The target is Tetratricopeptide TPR_4 from Brevundimonas subvibrioides.

Target sequence: MPEGRWAKILDLASDRAVRRPEIYHATRSGRHPGKLERVKIWRAIGNLTRAGLLTHTRQGFLATDDGRRALREAHRGQNG

Starting nanobody, numbered sequentially along the chain: EVQLVESGGGLVQAGGSLRLSCVASGIISSSSPLAWYRQPPGNERDWVATIVNGFINYADSVKGRFTVSRDNAKNTLYLQMNSLEPEDTATYYCWDFDRDIWGQGTLVTVSS

Modelled complex:
């Protein structure tokens, strides 16, 4: 299962493009939704995009083939 | 609580080689993605390479010249840089995707 913010973002964006507010609501920490949490999520989106794991389309952010591959490899490492 | 510290930067002639290290102060799982980024003087931070478990990807500008590796026992990410060019001059940073933390950077200067 995805454990980090990067994995949750890529998983959410794997089948369809998603916009920043949807990413925030799906990935925020449950009890403490402060400004710092929003900044961390936006930073993660930016870093994933620069790394070619996420791409910004008109409909929002979508995981690339490399992004989906990275997510699969992270799951393989956890399972064995 | 985990901190990243880059080292190995310095002044090197074009065509030379350097090996950078990024040491984590705590355990980082092999399934946790790590990456190298660089910031040339006066420019934005650029992605260099990413490693997640056995998956490694490189920016086109460094493919064939740079190699990423990870020593999980030492919590260390390496960047072997060969055939260095003046355009590789930058402060190099490692980034931990899960923790969303950066190191302070190590400066690499490539002279002609």
């Amino acid at each position: 299962m995805p454990e980090g913010r990067w994995a949750k973002i890529l998983d959410l964006a794997s089948d369809r493009a998603v916009r920043r507010p949807e990413i925030y609501h799906a990935t925020r920490s449950g009890r403490h939704p402060g400004k710092l949490e929003r900044v961390k999520i936006w930073r993660a989106i930016g870093n994933l995009t620069r790394a070619g794991l996420l791409t910004h389309t008109r409909q929002g952010f979508l995981a690339t083939d490399d992004g989906r591959r990275a997510l699969r490899e992270a799951h393989r490492g956890q399972n064995g | 609580e985990v901190q990243l510290v880059e080292s190995g930067g310095g002044l090197v002639q074009a065509g030379g080689s350097l090996r950078l290290s990024c040491v984590a102060s705590g355990i980082i799982s092999s399934s946790s993605p790590l990456a190298w980024y660089r910031q040339p003087p006066g420019n934005e931070r650029d992605w260099v390479a990413t490693i997640v478990n056995g998956f490694i990807n490189y920016a086109d500008s460094v493919k064939g010249r740079f190699t990423v590796s990870r020593d999980n026992a030492k919590n260390t990410l390496y960047l072997q840089m060969n055939s260095l060019e003046p355009e590789d001059t930058a402060t190099y940073y490692c980034w931990d995707f899960d923790r969303d933390i950066w190191g302070q950077g190590t400066l690499v200067t490539v002279s002609s």

All structures and binding effects described here are computed, not measured.

The first round changes serine 31 to asparagine and proline 33 to isoleucine in the nanobody's CDR1. Ser31 rests against the target's Ala74 and Gly77, and Pro33 against its Trp6. The variant ranks lower. It has no reliable pose, so contacts cannot explain the drop, and the starting design remains the parent.

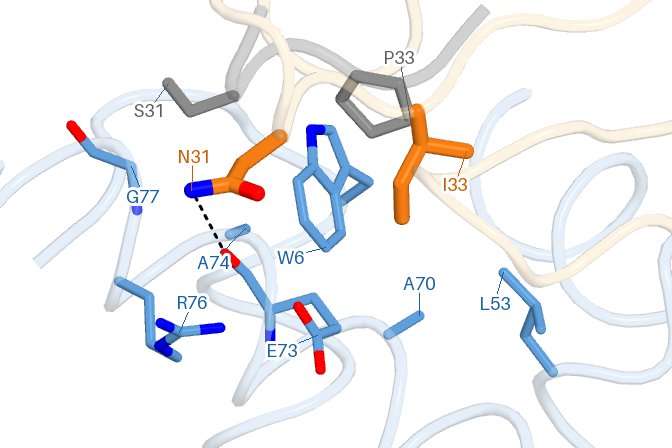
Positions 31 and 33 near target Trp6, Ala74 and Gly77, with old side chains gray, new ones orange and target residues blue. Each close-up shows one of several predicted models, with close polar atoms joined by dashes; the text counts only contacts that most of the models share.

Next come valine 52 to leucine in CDR2 and aspartate 100 to glycine in CDR3. Val52 touches target Ala74, while Asp100 forms a salt bridge with target Arg43. The pair is computed to be strongly unfavorable. No dependable pose emerges, though losing the charge that complements a basic patch is a plausible cost.

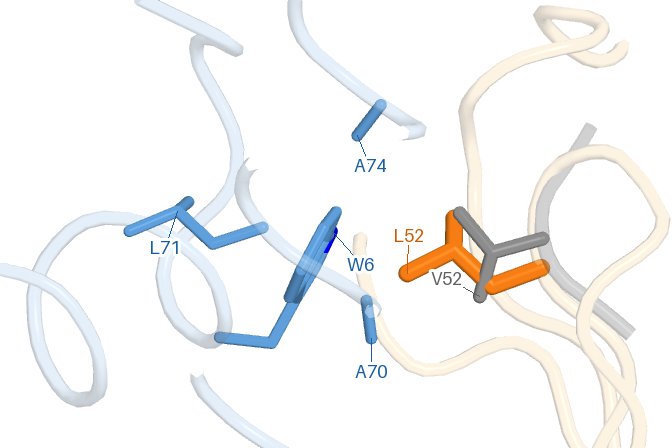
Valine 52 to leucine, near target Trp6 and Ala74.

Round three tries serine 31 to phenylalanine and glycine 54 to asparagine. Ser31 contacts target Ala74 and Gly77, and Gly54 only grazes Glu73. Predicted binding is essentially unchanged, and the parent stays. Both new residues repeat the old contacts, suggesting that their extra bulk finds little to do.

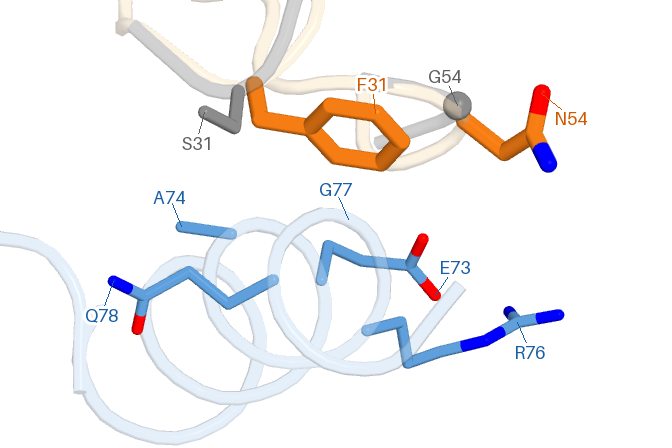
Serine 31 to phenylalanine and glycine 54 to asparagine, near target Glu73, Ala74 and Gly77.

Serine 31 to tyrosine, again beside target Ala74 and Gly77, is paired with aspartate 98 to leucine, at a CDR3 position that hydrogen-bonds to target Trp6. These substitutions are expected to reduce affinity sharply. The pose is uncertain, but a leucine side chain cannot accept a hydrogen bond, which may contribute.

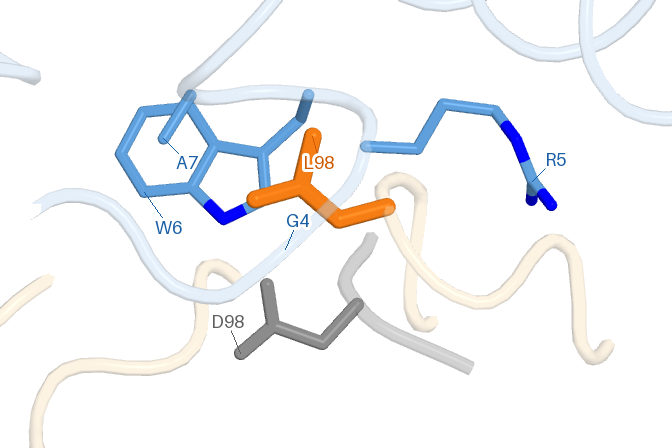
Aspartate 98 to leucine near target Trp6, with the variant laid onto the parent's pose.

Round five changes asparagine 53 to arginine and glycine 54 to aspartate. Asn53 lies against target Glu73 and hydrogen-bonds to its backbone, while Gly54 hardly reaches it. The variant ranks much higher and becomes the parent. Arg53 extends along Glu73 to hydrogen-bond with the backbone of Gly77, and Asp54 gains a backbone hydrogen bond to Glu73 and a salt bridge with target Arg76. Together these links probably outweigh the repulsion between Asp54 and Glu73. Elsewhere, the binder's Asp100 now pairs with target Arg5 instead of Arg43.

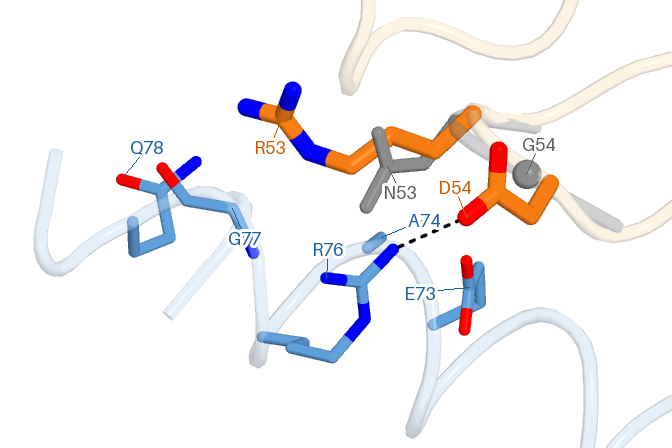
Asparagine 53 to arginine and glycine 54 to aspartate, near target Glu73, Arg76 and Gly77.

The sixth round combines phenylalanine 55 to tyrosine with aspartate 100 to tyrosine. Phe55, in CDR2, covers target Leu53, Asp66, Arg69, Ala70 and Glu73, and Asp100 holds the Arg5 salt bridge. The combination is predicted to diminish binding greatly. Tyr55 loses touch with Asp66, and Tyr100 lies against Arg5, Lys40 and Ala44 with no charge to offer. Both rejected variants at position 100 lack an acid, hinting that this basic patch prefers one.

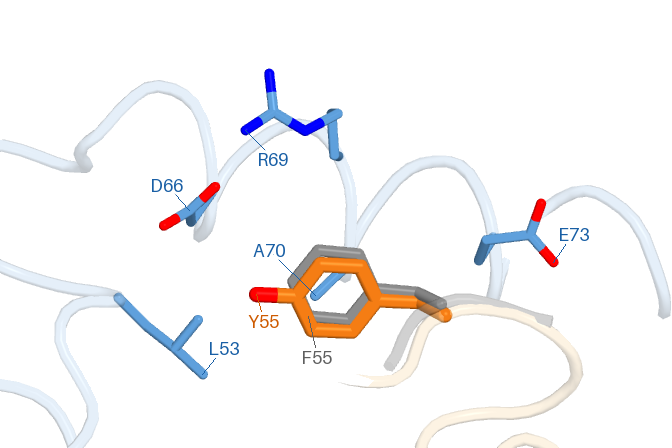
Phenylalanine 55 to tyrosine, near target Asp66, Arg69, Ala70 and Glu73.

Phenylalanine 55 to glycine and aspartate 98 to valine follow, replacing the same broadly packed ring and the hydrogen-bond partner of target Trp6. This design ranks far lower. Without a trustworthy pose the cause is unclear, although removing either interaction could be costly.

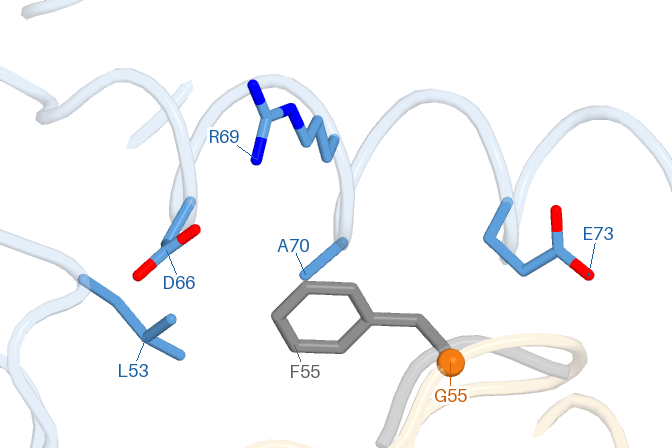
Phenylalanine 55 to glycine near target Arg69 and Ala70, with the variant laid onto the parent's pose.

Round eight makes serine 31 to tyrosine and arginine 53 to serine. In this parent, Ser31 touches target Ala74 and hydrogen-bonds to Gln78, while Arg53 spans Glu73 and Gly77. The result is computed to be highly unfavorable. Tyr31 meets Ala74 and Gly77, but Ser53 scarcely reaches the target. The pose shifts, and framework Tyr37 loses its hydrogen bond to the backbone of target Asn47. A shortened residue 53 may no longer anchor the loop, though Tyr31 could share the blame.

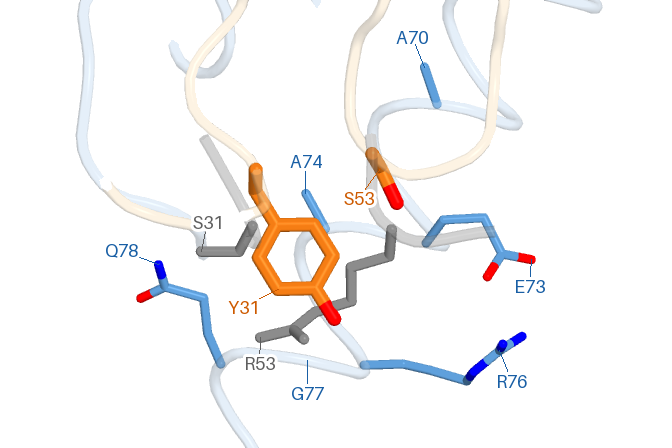
Serine 31 to tyrosine and arginine 53 to serine, near target Glu73, Ala74 and Gly77.

In round nine, asparagine 57 to arginine accompanies aspartate 100 to glutamate. Asn57, in CDR2, hydrogen-bonds to target Asp66, and Asp100 pairs with Arg5. The substitutions are expected to enhance affinity, and both carry forward. Arg57 packs against Asp66 and forms a salt bridge with it, despite the nearby positive Arg69. Glu100 keeps its salt bridge and adds packing against Arg5. Longer side chains may reach these partners more comfortably.

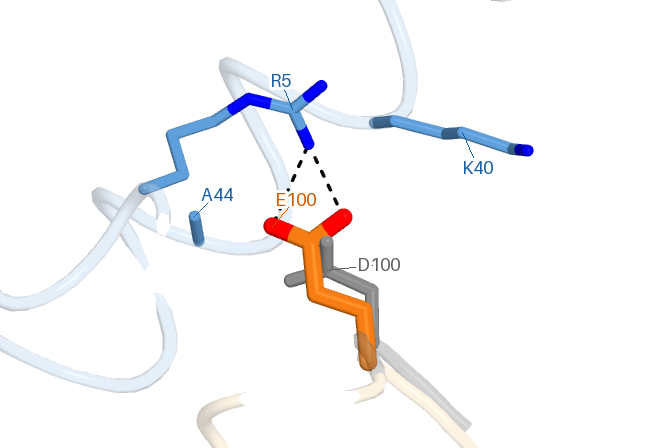
Aspartate 100 to glutamate, near target Arg5, Lys40 and Ala44.

Proline 33 to methionine is then tried with valine 52 to leucine. Pro33 touches target Trp6, and Val52 now touches Glu73 and Ala74. The pair is predicted to boost binding, giving a new parent. Met33 reaches both Trp6 and target Leu53, Leu52 adds contact with Trp6, and the binder's Arg53 gains a salt bridge with Glu73. Fuller hydrophobic packing around Trp6 is a likely reason. Leu52 also appeared in round two, so that loss may owe more to Gly100 or to the different parent.

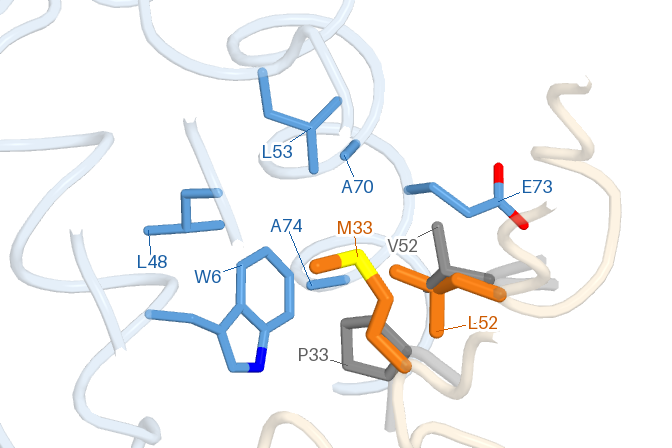
Proline 33 to methionine and valine 52 to leucine, near target Trp6, Leu53 and Ala74.

Round eleven tests leucine 52 to tyrosine and aspartate 98 to threonine. Leu52 sits against target Trp6, Glu73 and Ala74, and Asp98 hydrogen-bonds to Trp6. The variant ranks about level with the parent, which is kept. Both new residues preserve those contacts and add hydrogen bonds to target Glu3, while Arg53 switches its salt bridge from Glu73 to Glu3. Unlike leucine and valine, threonine maintains the Trp6 bond, suggesting that position 98 needs a polar oxygen more than a charge.

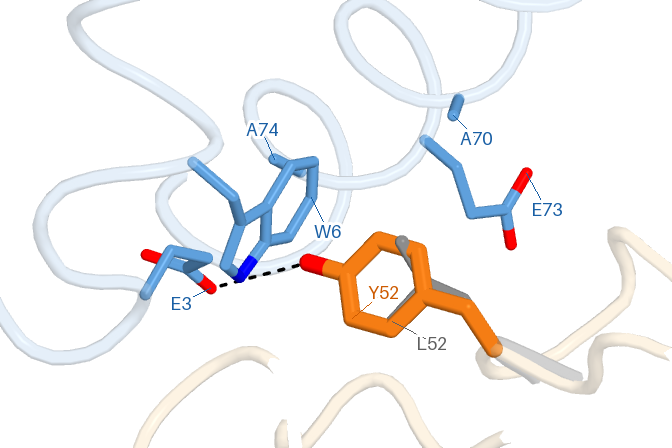
Leucine 52 to tyrosine, near target Glu3, Trp6 and Ala74.

Methionine 33 to tyrosine comes next, with tryptophan 95 to asparagine in CDR3. Met33 contacts target Trp6 and Leu53, and Trp95 lies against Arg43 and Asn47. A large reduction in affinity is expected. Tyr33 adds contact with Ala70, but Asn95 makes no lasting contact, and the binder's Tyr37 and Leu52 stop packing against Asn47 and Trp6, respectively. Losing the tryptophan may leave a gap, or Tyr33 may crowd its neighbors.

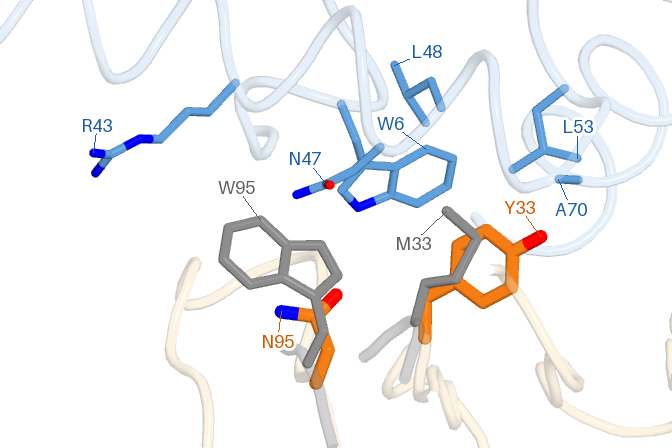
Methionine 33 to tyrosine and tryptophan 95 to asparagine, near target Trp6, Arg43 and Asn47.

Round thirteen changes arginine 53 to lysine and arginine 57 to histidine. The two arginines form salt bridges with target Glu73 and Asp66, respectively. The pair is computed to be roughly neutral and is not kept. Lys53 hydrogen-bonds to the backbone of Glu73 and Arg76, and His57 to Asp66, so hydrogen bonds apparently can stand in for these salt bridges.

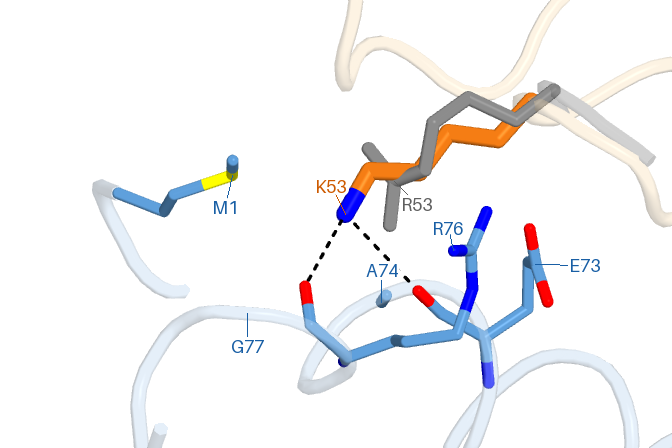
Arginine 53 to lysine, near target Glu73 and Arg76.

Leucine 52 to lysine is combined with phenylalanine 55 to tryptophan. Leu52 touches target Trp6, Glu73 and Ala74, and Phe55 covers Leu53 and the helix face from Asp66 to Glu73. This variant ranks lower. Lys52 keeps the same neighbors, but Trp55 and Met33 both lose target Leu53, and the binder's Arg53 loses its packing and salt bridge with Glu73. A charge beside Trp6 or an oversized ring could be responsible.

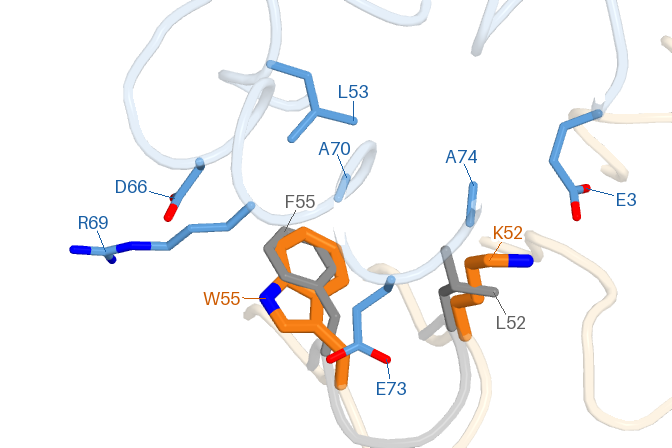
Leucine 52 to lysine and phenylalanine 55 to tryptophan, near target Leu53, Ala70 and Glu73.

Round fifteen introduces serine 29 to glutamate and serine 31 to aspartate, at CDR1 positions with no persistent target contact in this parent. Predicted affinity barely moves, and neither is retained. Glu29 touches target Met1 and Asp31 finds no stable partner, consistent with positions at the edge of the interface.

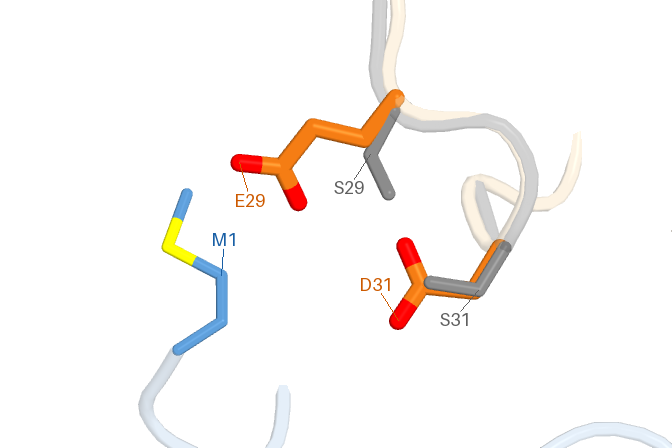
Serine 29 to glutamate and serine 31 to aspartate, with target Met1.

Leucine 52 to phenylalanine and arginine 57 to glutamine follow. Leu52 packs against target Trp6, Glu73 and Ala74, and Arg57 pairs with Asp66. The design ranks about the same, leaving the parent in place. Phe52 reproduces the leucine's contacts, Gln57 only brushes Asp66 and Arg69, and Arg53 loses its salt bridge. The contacts do not explain why these losses cost so little.

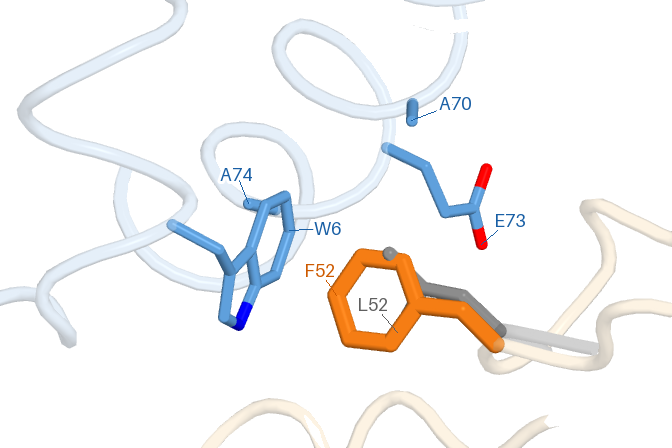
Leucine 52 to phenylalanine, near target Trp6, Glu73 and Ala74.

The best design is the parent from round ten, which ranks far higher than the start and has a confidently predicted interface. It carries the substitutions Met33, Leu52, Arg53, Asp54, Arg57 and Glu100.

Final sequence: EVQLVESGGGLVQAGGSLRLSCVASGIISSSSMLAWYRQPPGNERDWVATILRDFIRYADSVKGRFTVSRDNAKNTLYLQMNSLEPEDTATYYCWDFDREIWGQGTLVTVSS

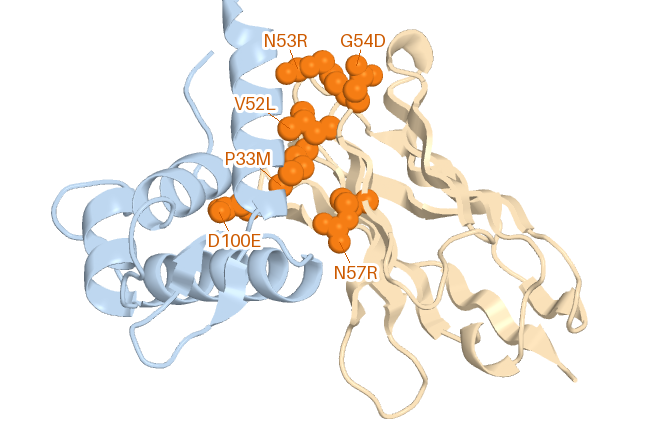
The final complex, with the target pale blue, the binder pale orange and the substituted side chains as orange spheres.

Against this target, the predictions favor hydrophobic packing around Trp6 and Leu53, supplied by methionine at binder position 33 and leucine at 52, where aromatic rings also seem tolerated. They favor phenylalanine at 55, and a long basic residue at 53 beside aspartate at 54 to engage the helix around target Glu73. Position 98 appears to need a hydrogen-bond partner for Trp6, and position 100 an acid facing Arg5. Arginine at 57 complements Asp66, though its charge looks dispensable. The binder's Trp95, Phe97, Tyr37 and Trp102 surround target Asn47, and its Trp47 covers Arg50 and Ala51, but of these only Trp95 is varied.

The predictions argue against small residues at 53 or 95, replacing Phe55, lysine at 52, nonpolar residues at 98 and removing the acid at 100, while changes at 29 and 31 show no benefit. Because every substitution is made alongside another, these preferences remain inferences.